The binder covers a largely hydrophobic helical surface on an SRPBCC family protein from Actinomycetota, along with neighbouring loops that carry charged side chains. It is a minibinder of 75 residues in three helices.

Target sequence: MARIAGSASKEIDAPLDEVWALVEDVLIAPDWQDGLLSMTALEHDDQGRATLVETKSDAKVRTVTSRVRFTYEGPTRLSWRQEEGELKSLDGSWTLEDLGDGRTRATYEIDGDPGRMLGMLMRGPVEGAVRSHLVDARPAELKERVERG

Starting binder: DEIEKLVDEVNDAADELHKDPSKKNEKKLVKKTSELADEVKEENGDDEDVENFTFLLTAVQYIVIKEARRQHAQQ

All structures here are generated by modelling, and all effects on binding are predicted from them rather than measured. Each step makes substitutions in the binder's best design so far, called the reference, which is initially the starting sequence.

## Step 1: position 62

Proline is introduced in place of Tyr62, a helix 3 residue that packs against the target's Lys60. The variant is predicted to bind more loosely and is dropped. Proline only grazes Lys60, and the binder's Asn52, Val60 and Ile63 lose contacts, although helix 1 gains some. Lacking a backbone amide hydrogen, proline probably distorts helix 3.

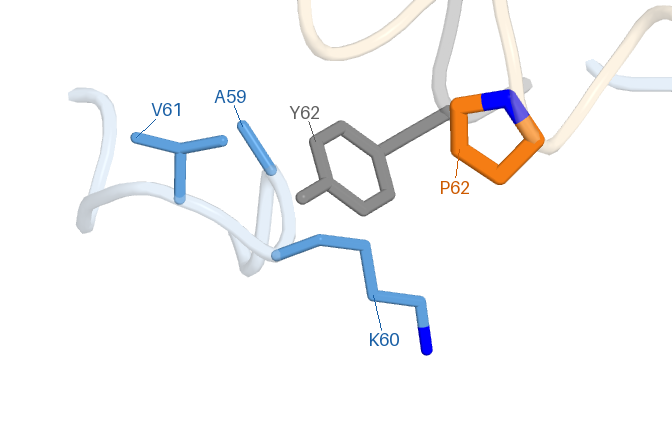
Proline in place of Tyr62 near the target's Ala59, Lys60 and Val61, with the old side chain gray, the new one orange and target residues blue. Only one of the repeated predictions is pictured each time, with dashes for its possible hydrogen bonds; a bond that most other predictions lack is treated as absent in the text.

## Step 2: position 57

Phenylalanine goes in place of Leu57, which lightly touches the target's Leu118 and Leu121 from helix 3. The substitution is computed to reduce affinity and is discarded. The ring packs against both leucines, but despite other gains, the binder's Phe53 loses target Leu118, and its Asn52 and Phe55 lose target Glu86. The added bulk may displace these neighbours.

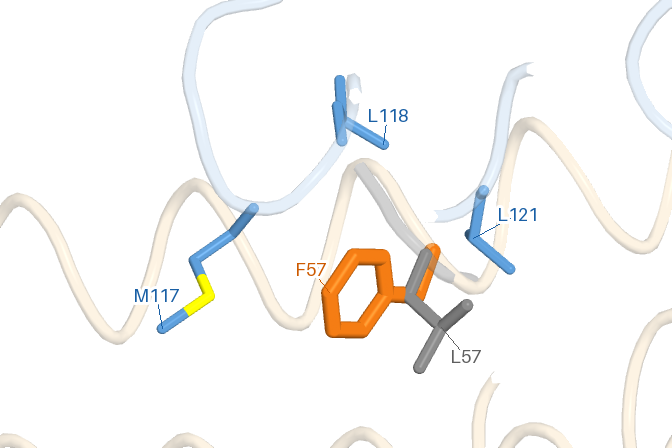
Phenylalanine in place of Leu57, with the target's Met117, Leu118 and Leu121.

## Step 3: positions 8 and 57

This step puts proline in place of Asp8, the helix 1 partner of the target's Arg123 in a salt bridge, and glutamine in place of Leu57, beside the target's leucines. Against the reference, predicted binding is far worse, and neither is kept. Neither new residue holds a steady target contact. The lost bridge, a disturbed helix and a polar group in hydrophobic surroundings could each contribute.

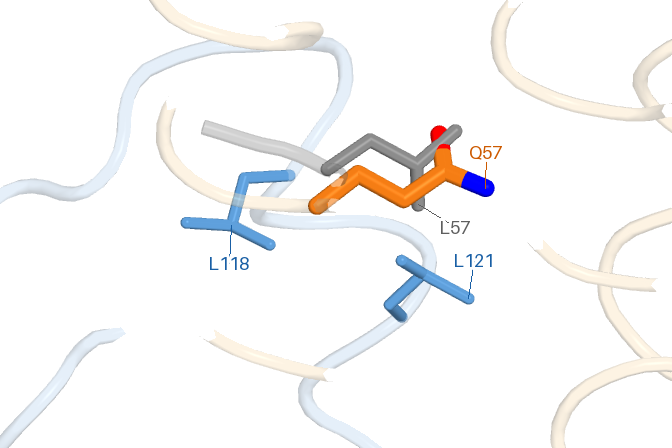
Glutamine in place of Leu57, with the target's Leu118 and Leu121.

## Step 4: position 63

Methionine is tried in place of Ile63, which rests on the target's Val130 and His133 from helix 3. This binder is predicted to hold the target more tightly and becomes the reference. Methionine keeps both contacts and reaches the target's Leu134, suggesting that a longer, flexible chain fits this hydrophobic patch better. Elsewhere, the binder's Asn11 and His18 gain packing, while its Val60 loses target Leu118 and its Lys66 loses a salt bridge to target Asp34.

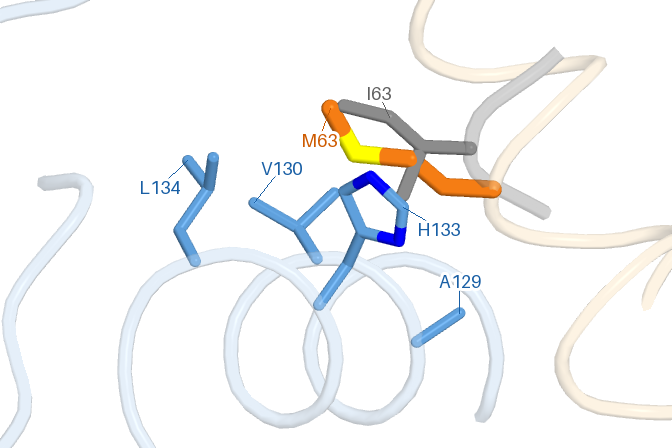
Methionine in place of Ile63, with the target's Ala129, Val130, His133 and Leu134.

## Step 5: positions 4 and 60

Glutamine stands in place of Glu4, which grazes the target's Met120 from helix 1, and isoleucine in place of Val60, which packs on the target's Val130 from helix 3. The pair is modelled as affinity-neutral and is not adopted. Glutamine remains peripheral, while isoleucine adds a contact with the target's Met122. There seems to be room for its extra carbon, without evident benefit.

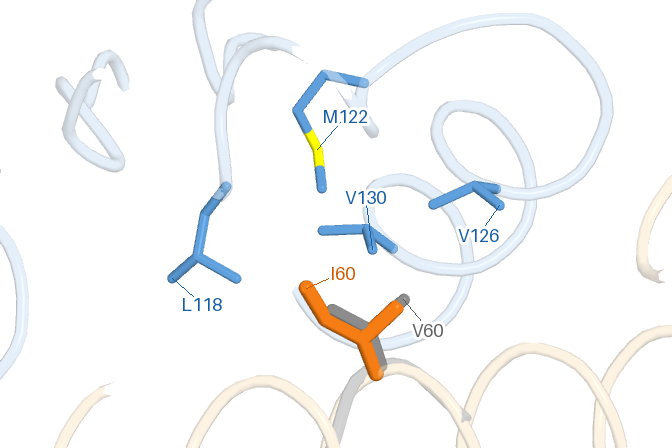
Isoleucine in place of Val60, with the target's Leu118, Met122, Val126 and Val130.

## Step 6: positions 53 and 64

Helix 3 receives tryptophan in place of Phe53, which lies on the target's Met117 and Leu118, and lysine in place of Val64, which meets the target's Val126 and Ala129. The computed result is far worse than the reference, which stands. No reliable bound arrangement emerges, so new contacts cannot be assigned. An oversized ring or a charge against hydrophobic residues could be responsible.

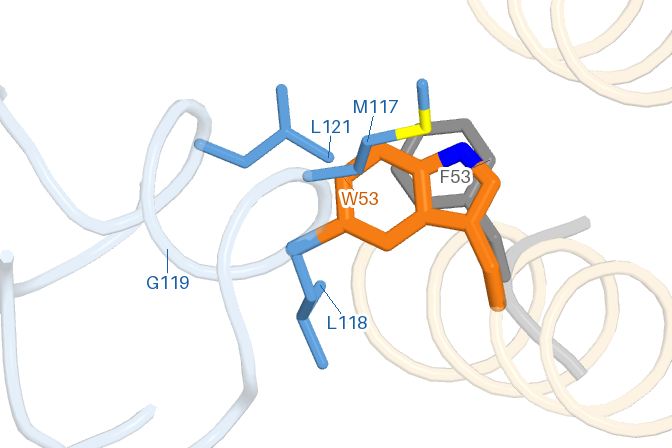
Tryptophan in place of Phe53, with the target's Met117, Leu118, Gly119 and Leu121.

## Step 7: position 60

Threonine is placed at the site of Val60, against the target's Val130. The variant is expected to bind much like the reference, which is retained. Threonine lightly touches the target's Leu118, Met122, Val126 and Val130. Its valine-like branched shape may be enough to offset the polarity of its hydroxyl.

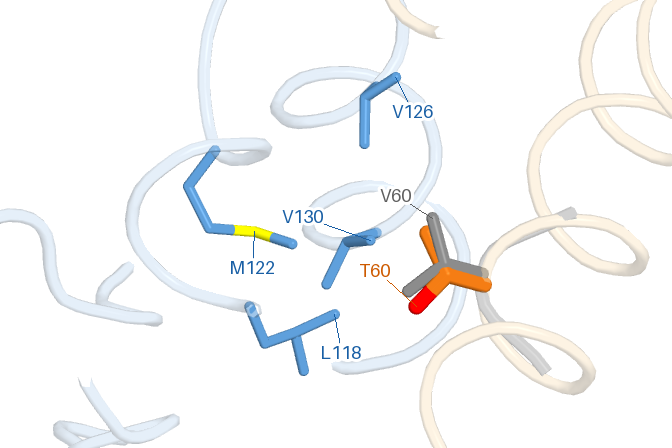
Threonine in place of Val60, with the target's Leu118, Met122, Val126 and Val130.

## Step 8: position 64

Tyrosine goes in place of Val64, which packs on the target's Val126 and Ala129. The substitution is predicted to reduce affinity sharply and is set aside. Again the complex cannot be modelled with confidence. Both variants with a large residue here fare badly, suggesting that the helices approach too closely for a long side chain.

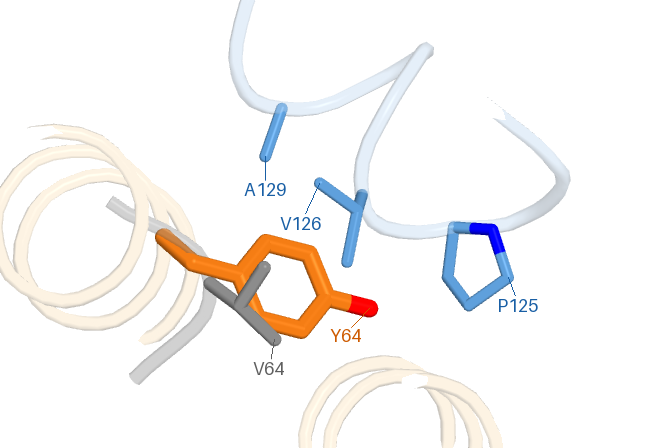
Tyrosine in place of Val64, with the target's Pro125, Val126 and Ala129.

## Step 9: position 62

Glutamine is introduced in place of Tyr62, the packing partner of the target's Lys60. Predicted binding is equivalent to that of the reference, so tyrosine stays. Glutamine makes only a faint contact with Lys60, and the binder's Lys66 now lies near that like charge. The ring appears dispensable, which supports a backbone explanation for the proline result.

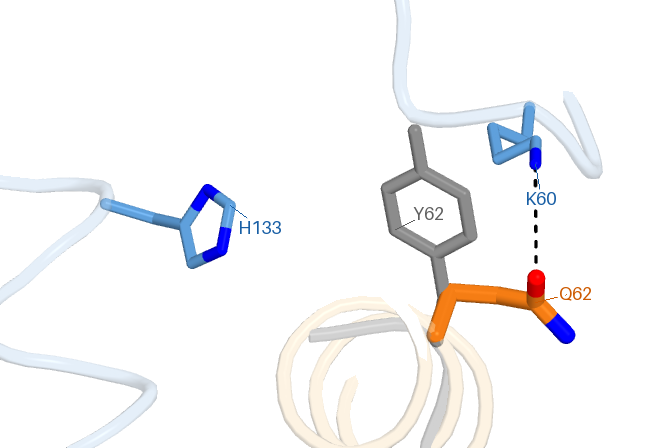
Glutamine in place of Tyr62, with the target's Lys60 and His133.

## Step 10: positions 18 and 52

Alanine goes in place of His18, which packs on the target's Pro125 from helix 1, and histidine in place of Asn52, which sits against the target's Glu86 from helix 3 and hydrogen-bonds to its backbone. The design is predicted to bind more tightly and becomes the reference.

Alanine scarcely reaches Pro125. Histidine preserves the contacts with Glu86 and adds a further hydrogen bond to it, while the binder's Glu51 forms a salt bridge with the target's Arg62. These polar contacts may account for the gain, but alanine also favours helix formation, and neither substitution is tested alone.

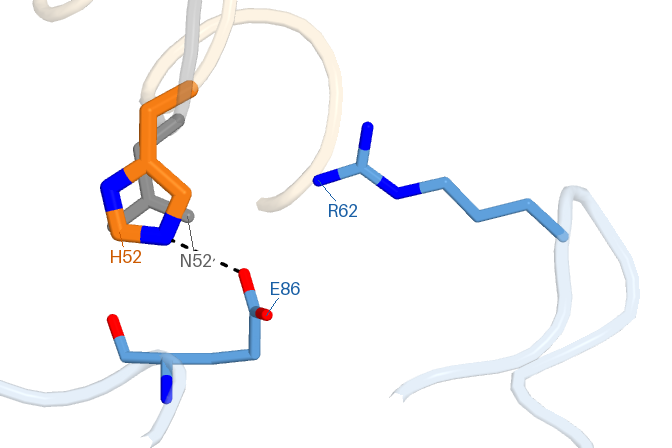
Histidine in place of Asn52, with the target's Arg62 and Glu86.

## Step 11: position 49

Glutamate is tried in place of Asp49, a helix 3 residue without a steady target contact. The substitution is computed to be affinity-neutral and is not kept. Glutamate also stays clear of the target, so lengthening the acid presumably changes little.

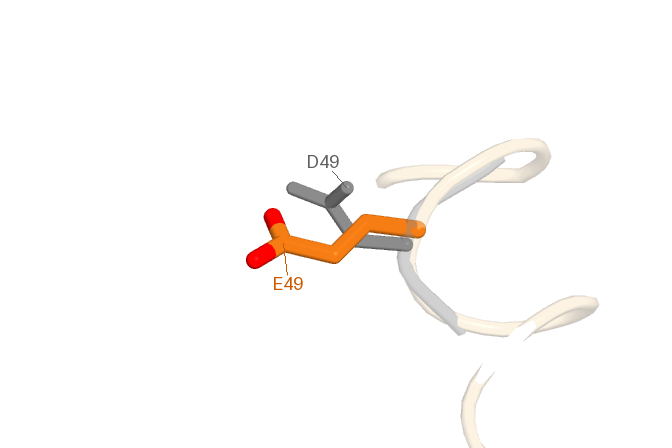
Glutamate in place of Asp49, with no target residue close enough to be drawn.

## Step 12: position 66

Glutamate stands in place of Lys66, which brushes the target's His133 from helix 3. The modelled outcome matches the reference, and lysine remains. Glutamate forms a salt bridge with the target's Lys60 and a hydrogen bond with His133. The contacts do not explain the lack of gain, though polar pairs must compete with water.

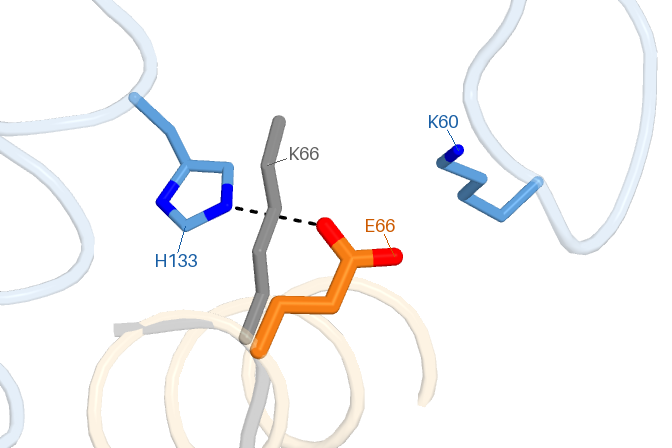
Glutamate in place of Lys66, with the target's Lys60 and His133.

## Step 13: position 48

Aspartate goes in place of Glu48, which has no persistent target contact from helix 3. The variant is expected to bind about as tightly as the reference and is not adopted. Aspartate likewise finds no partner, probably making its length immaterial. The binder's Asp15 gains packing on the target's Pro125 without evident effect.

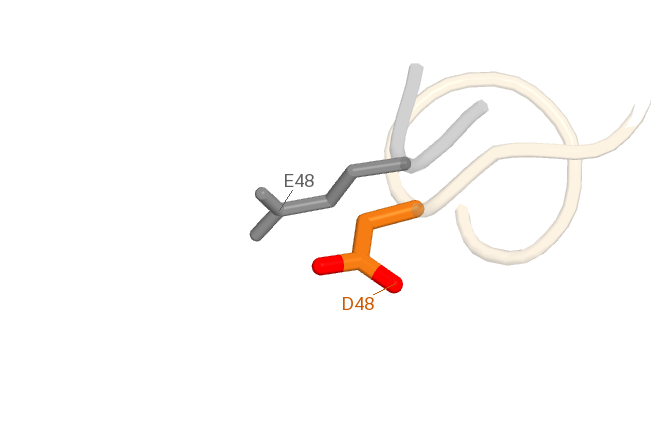
Aspartate in place of Glu48, with no target residue close enough to be drawn.

## Step 14: positions 58 and 60

Helix 3 takes asparagine in place of Thr58, which packs on the target's Val61, and alanine in place of Val60, which packs on the target's Val130. The pair is predicted to be strongly affinity-reducing and is dropped. Both contacts become faint, and the binder's Asn11 and Glu51 lose their target arginines, although its Lys66 regains target Asp34. Alanine may leave a cavity and asparagine may weaken the helix, but their effects cannot be separated.

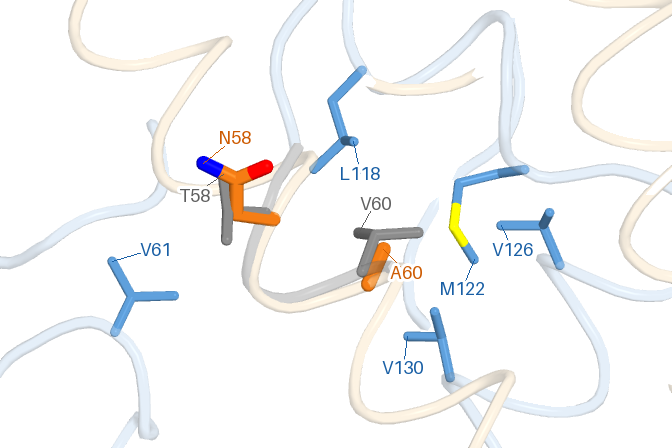
Alanine in place of Val60 and asparagine in place of Thr58, with the target's Val61, Leu118, Met122, Val126 and Val130.

## Step 15: positions 60 and 62

This step puts threonine in place of Val60 and valine in place of Tyr62, which contact the target's Val130 and Lys60 respectively. Against the reference, computed binding is worse, and neither is retained. Both new residues touch the target only lightly, the binder's Lys66 approaches target Lys60, and its Glu51 loses the salt bridge. Since threonine alone was tolerated earlier, valine or the combination is the likelier cause, perhaps because branching near the backbone strains the helix.

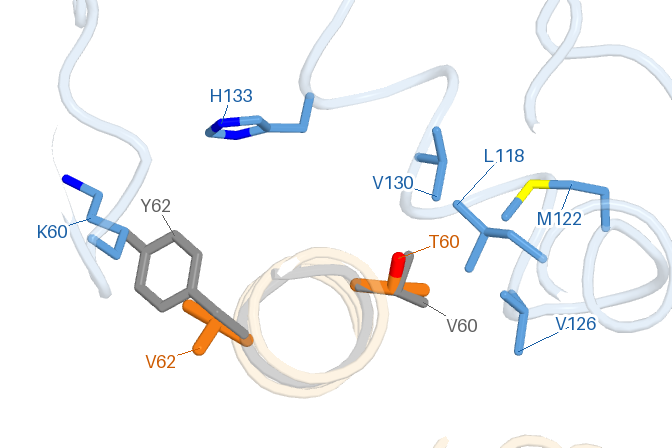
Threonine in place of Val60 and valine in place of Tyr62, with the target's Lys60, Leu118, Met122, Val126, Val130 and His133.

## Step 16: positions 58 and 60

Lysine goes in place of Thr58, against the target's Val61, and threonine in place of Val60, against the target's Val130. The variant is predicted to bind much like the reference, which stays. Both contacts loosen and the binder's Glu51 again loses its bridge. Neither that bridge nor packing at position 58 therefore seems essential, which points tentatively to alanine in step 14.

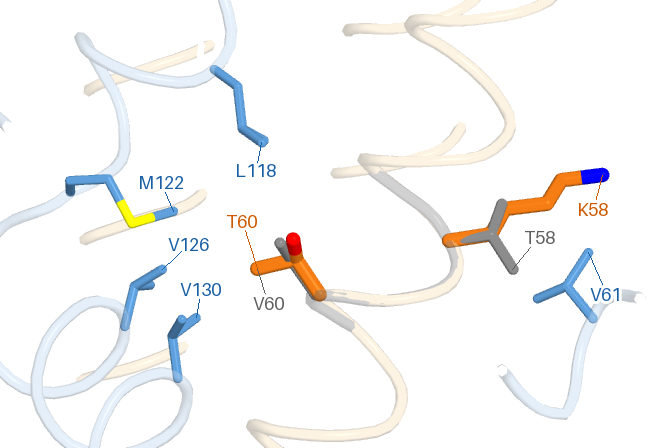
Threonine in place of Val60 and lysine in place of Thr58, with the target's Val61, Leu118, Met122, Val126 and Val130.

## Step 17: position 7

Alanine is introduced in place of Val7, which packs on the target's Met120 and Leu121 from helix 1. The substitution is modelled as affinity-neutral and is not carried forward. Alanine only skims these residues, but the binder's Ile3 picks up target Met120 and its Met63 gains target Ala129, which may compensate.

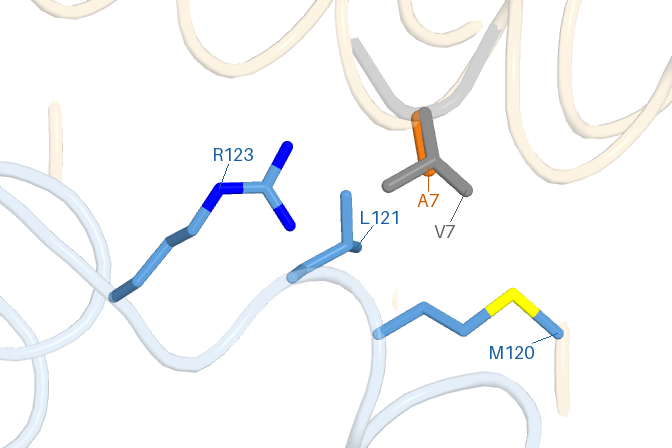
Alanine in place of Val7, with the target's Met120, Leu121 and Arg123.

## Step 18: positions 14 and 18

Helix 1 receives methionine in place of Ala14, which grazes the target's Pro125 and Val126, and aspartate in place of Ala18, which grazes Pro125. The predicted outcome is far worse than the reference, and both are discarded. Methionine packs on Val126 and aspartate on Pro125, yet in the binder's helix 2, Leu36 and Val40 lose the target's Leu121 and Met117. Either larger side chain might lever the binder away.

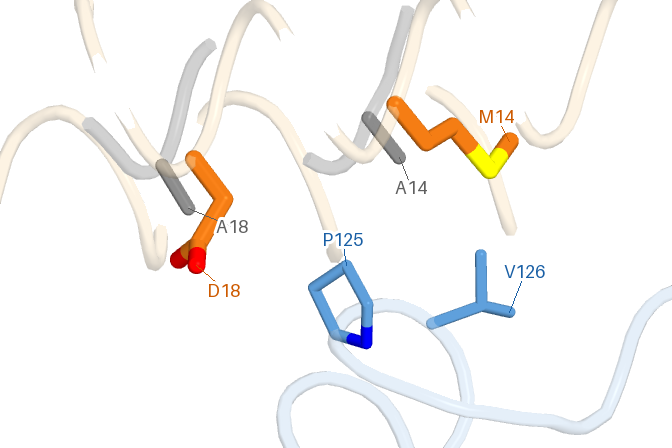
Methionine in place of Ala14 and aspartate in place of Ala18, with the target's Pro125 and Val126.

## The resulting design

The best design comes from step 10, with alanine in place of His18, histidine in place of Asn52 and methionine in place of Ile63. Its interface is modelled with confidence, and its predicted binding is far better than that of the starting binder.

Final binder: DEIEKLVDEVNDAADELAKDPSKKNEKKLVKKTSELADEVKEENGDDEDVEHFTFLLTAVQYMVIKEARRQHAQQ

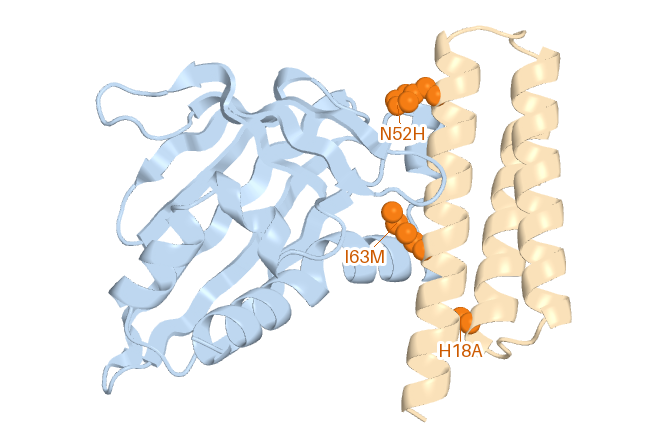
The whole final complex, with the target pale blue, the binder pale orange and side chains that differ from the start as orange spheres.

## What the target asks of a binder

The predictions favour a closely fitted hydrophobic face on helix 3: methionine at binder position 63 against the target's Val130 and His133, a compact valine at 64 against Val126 and Ala129, and valine, isoleucine or threonine at 60 against Val130. The binder's Phe53, Leu56, Val10, Leu36 and Val40 together cover the target's Met117, Leu118 and Leu121, and its Phe55 meets the region around target Arg62, though none is varied alone.

At the edges, the favoured design pairs its Asp8 with target Arg123, its Glu67 with target Ser132 and its His52 with target Glu86, the histidine arriving together with alanine at 18. Binder positions 7, 48, 49 and 66 tolerate the substitutions tried.

The predictions disfavour proline within the contacting helices and aromatic bulk at 57 or 64. Evidence from paired substitutions also cautions against alanine at 60, valine at 62 and enlarging 14 and 18 together. An added contact is a poor guide when neighbouring residues lose theirs.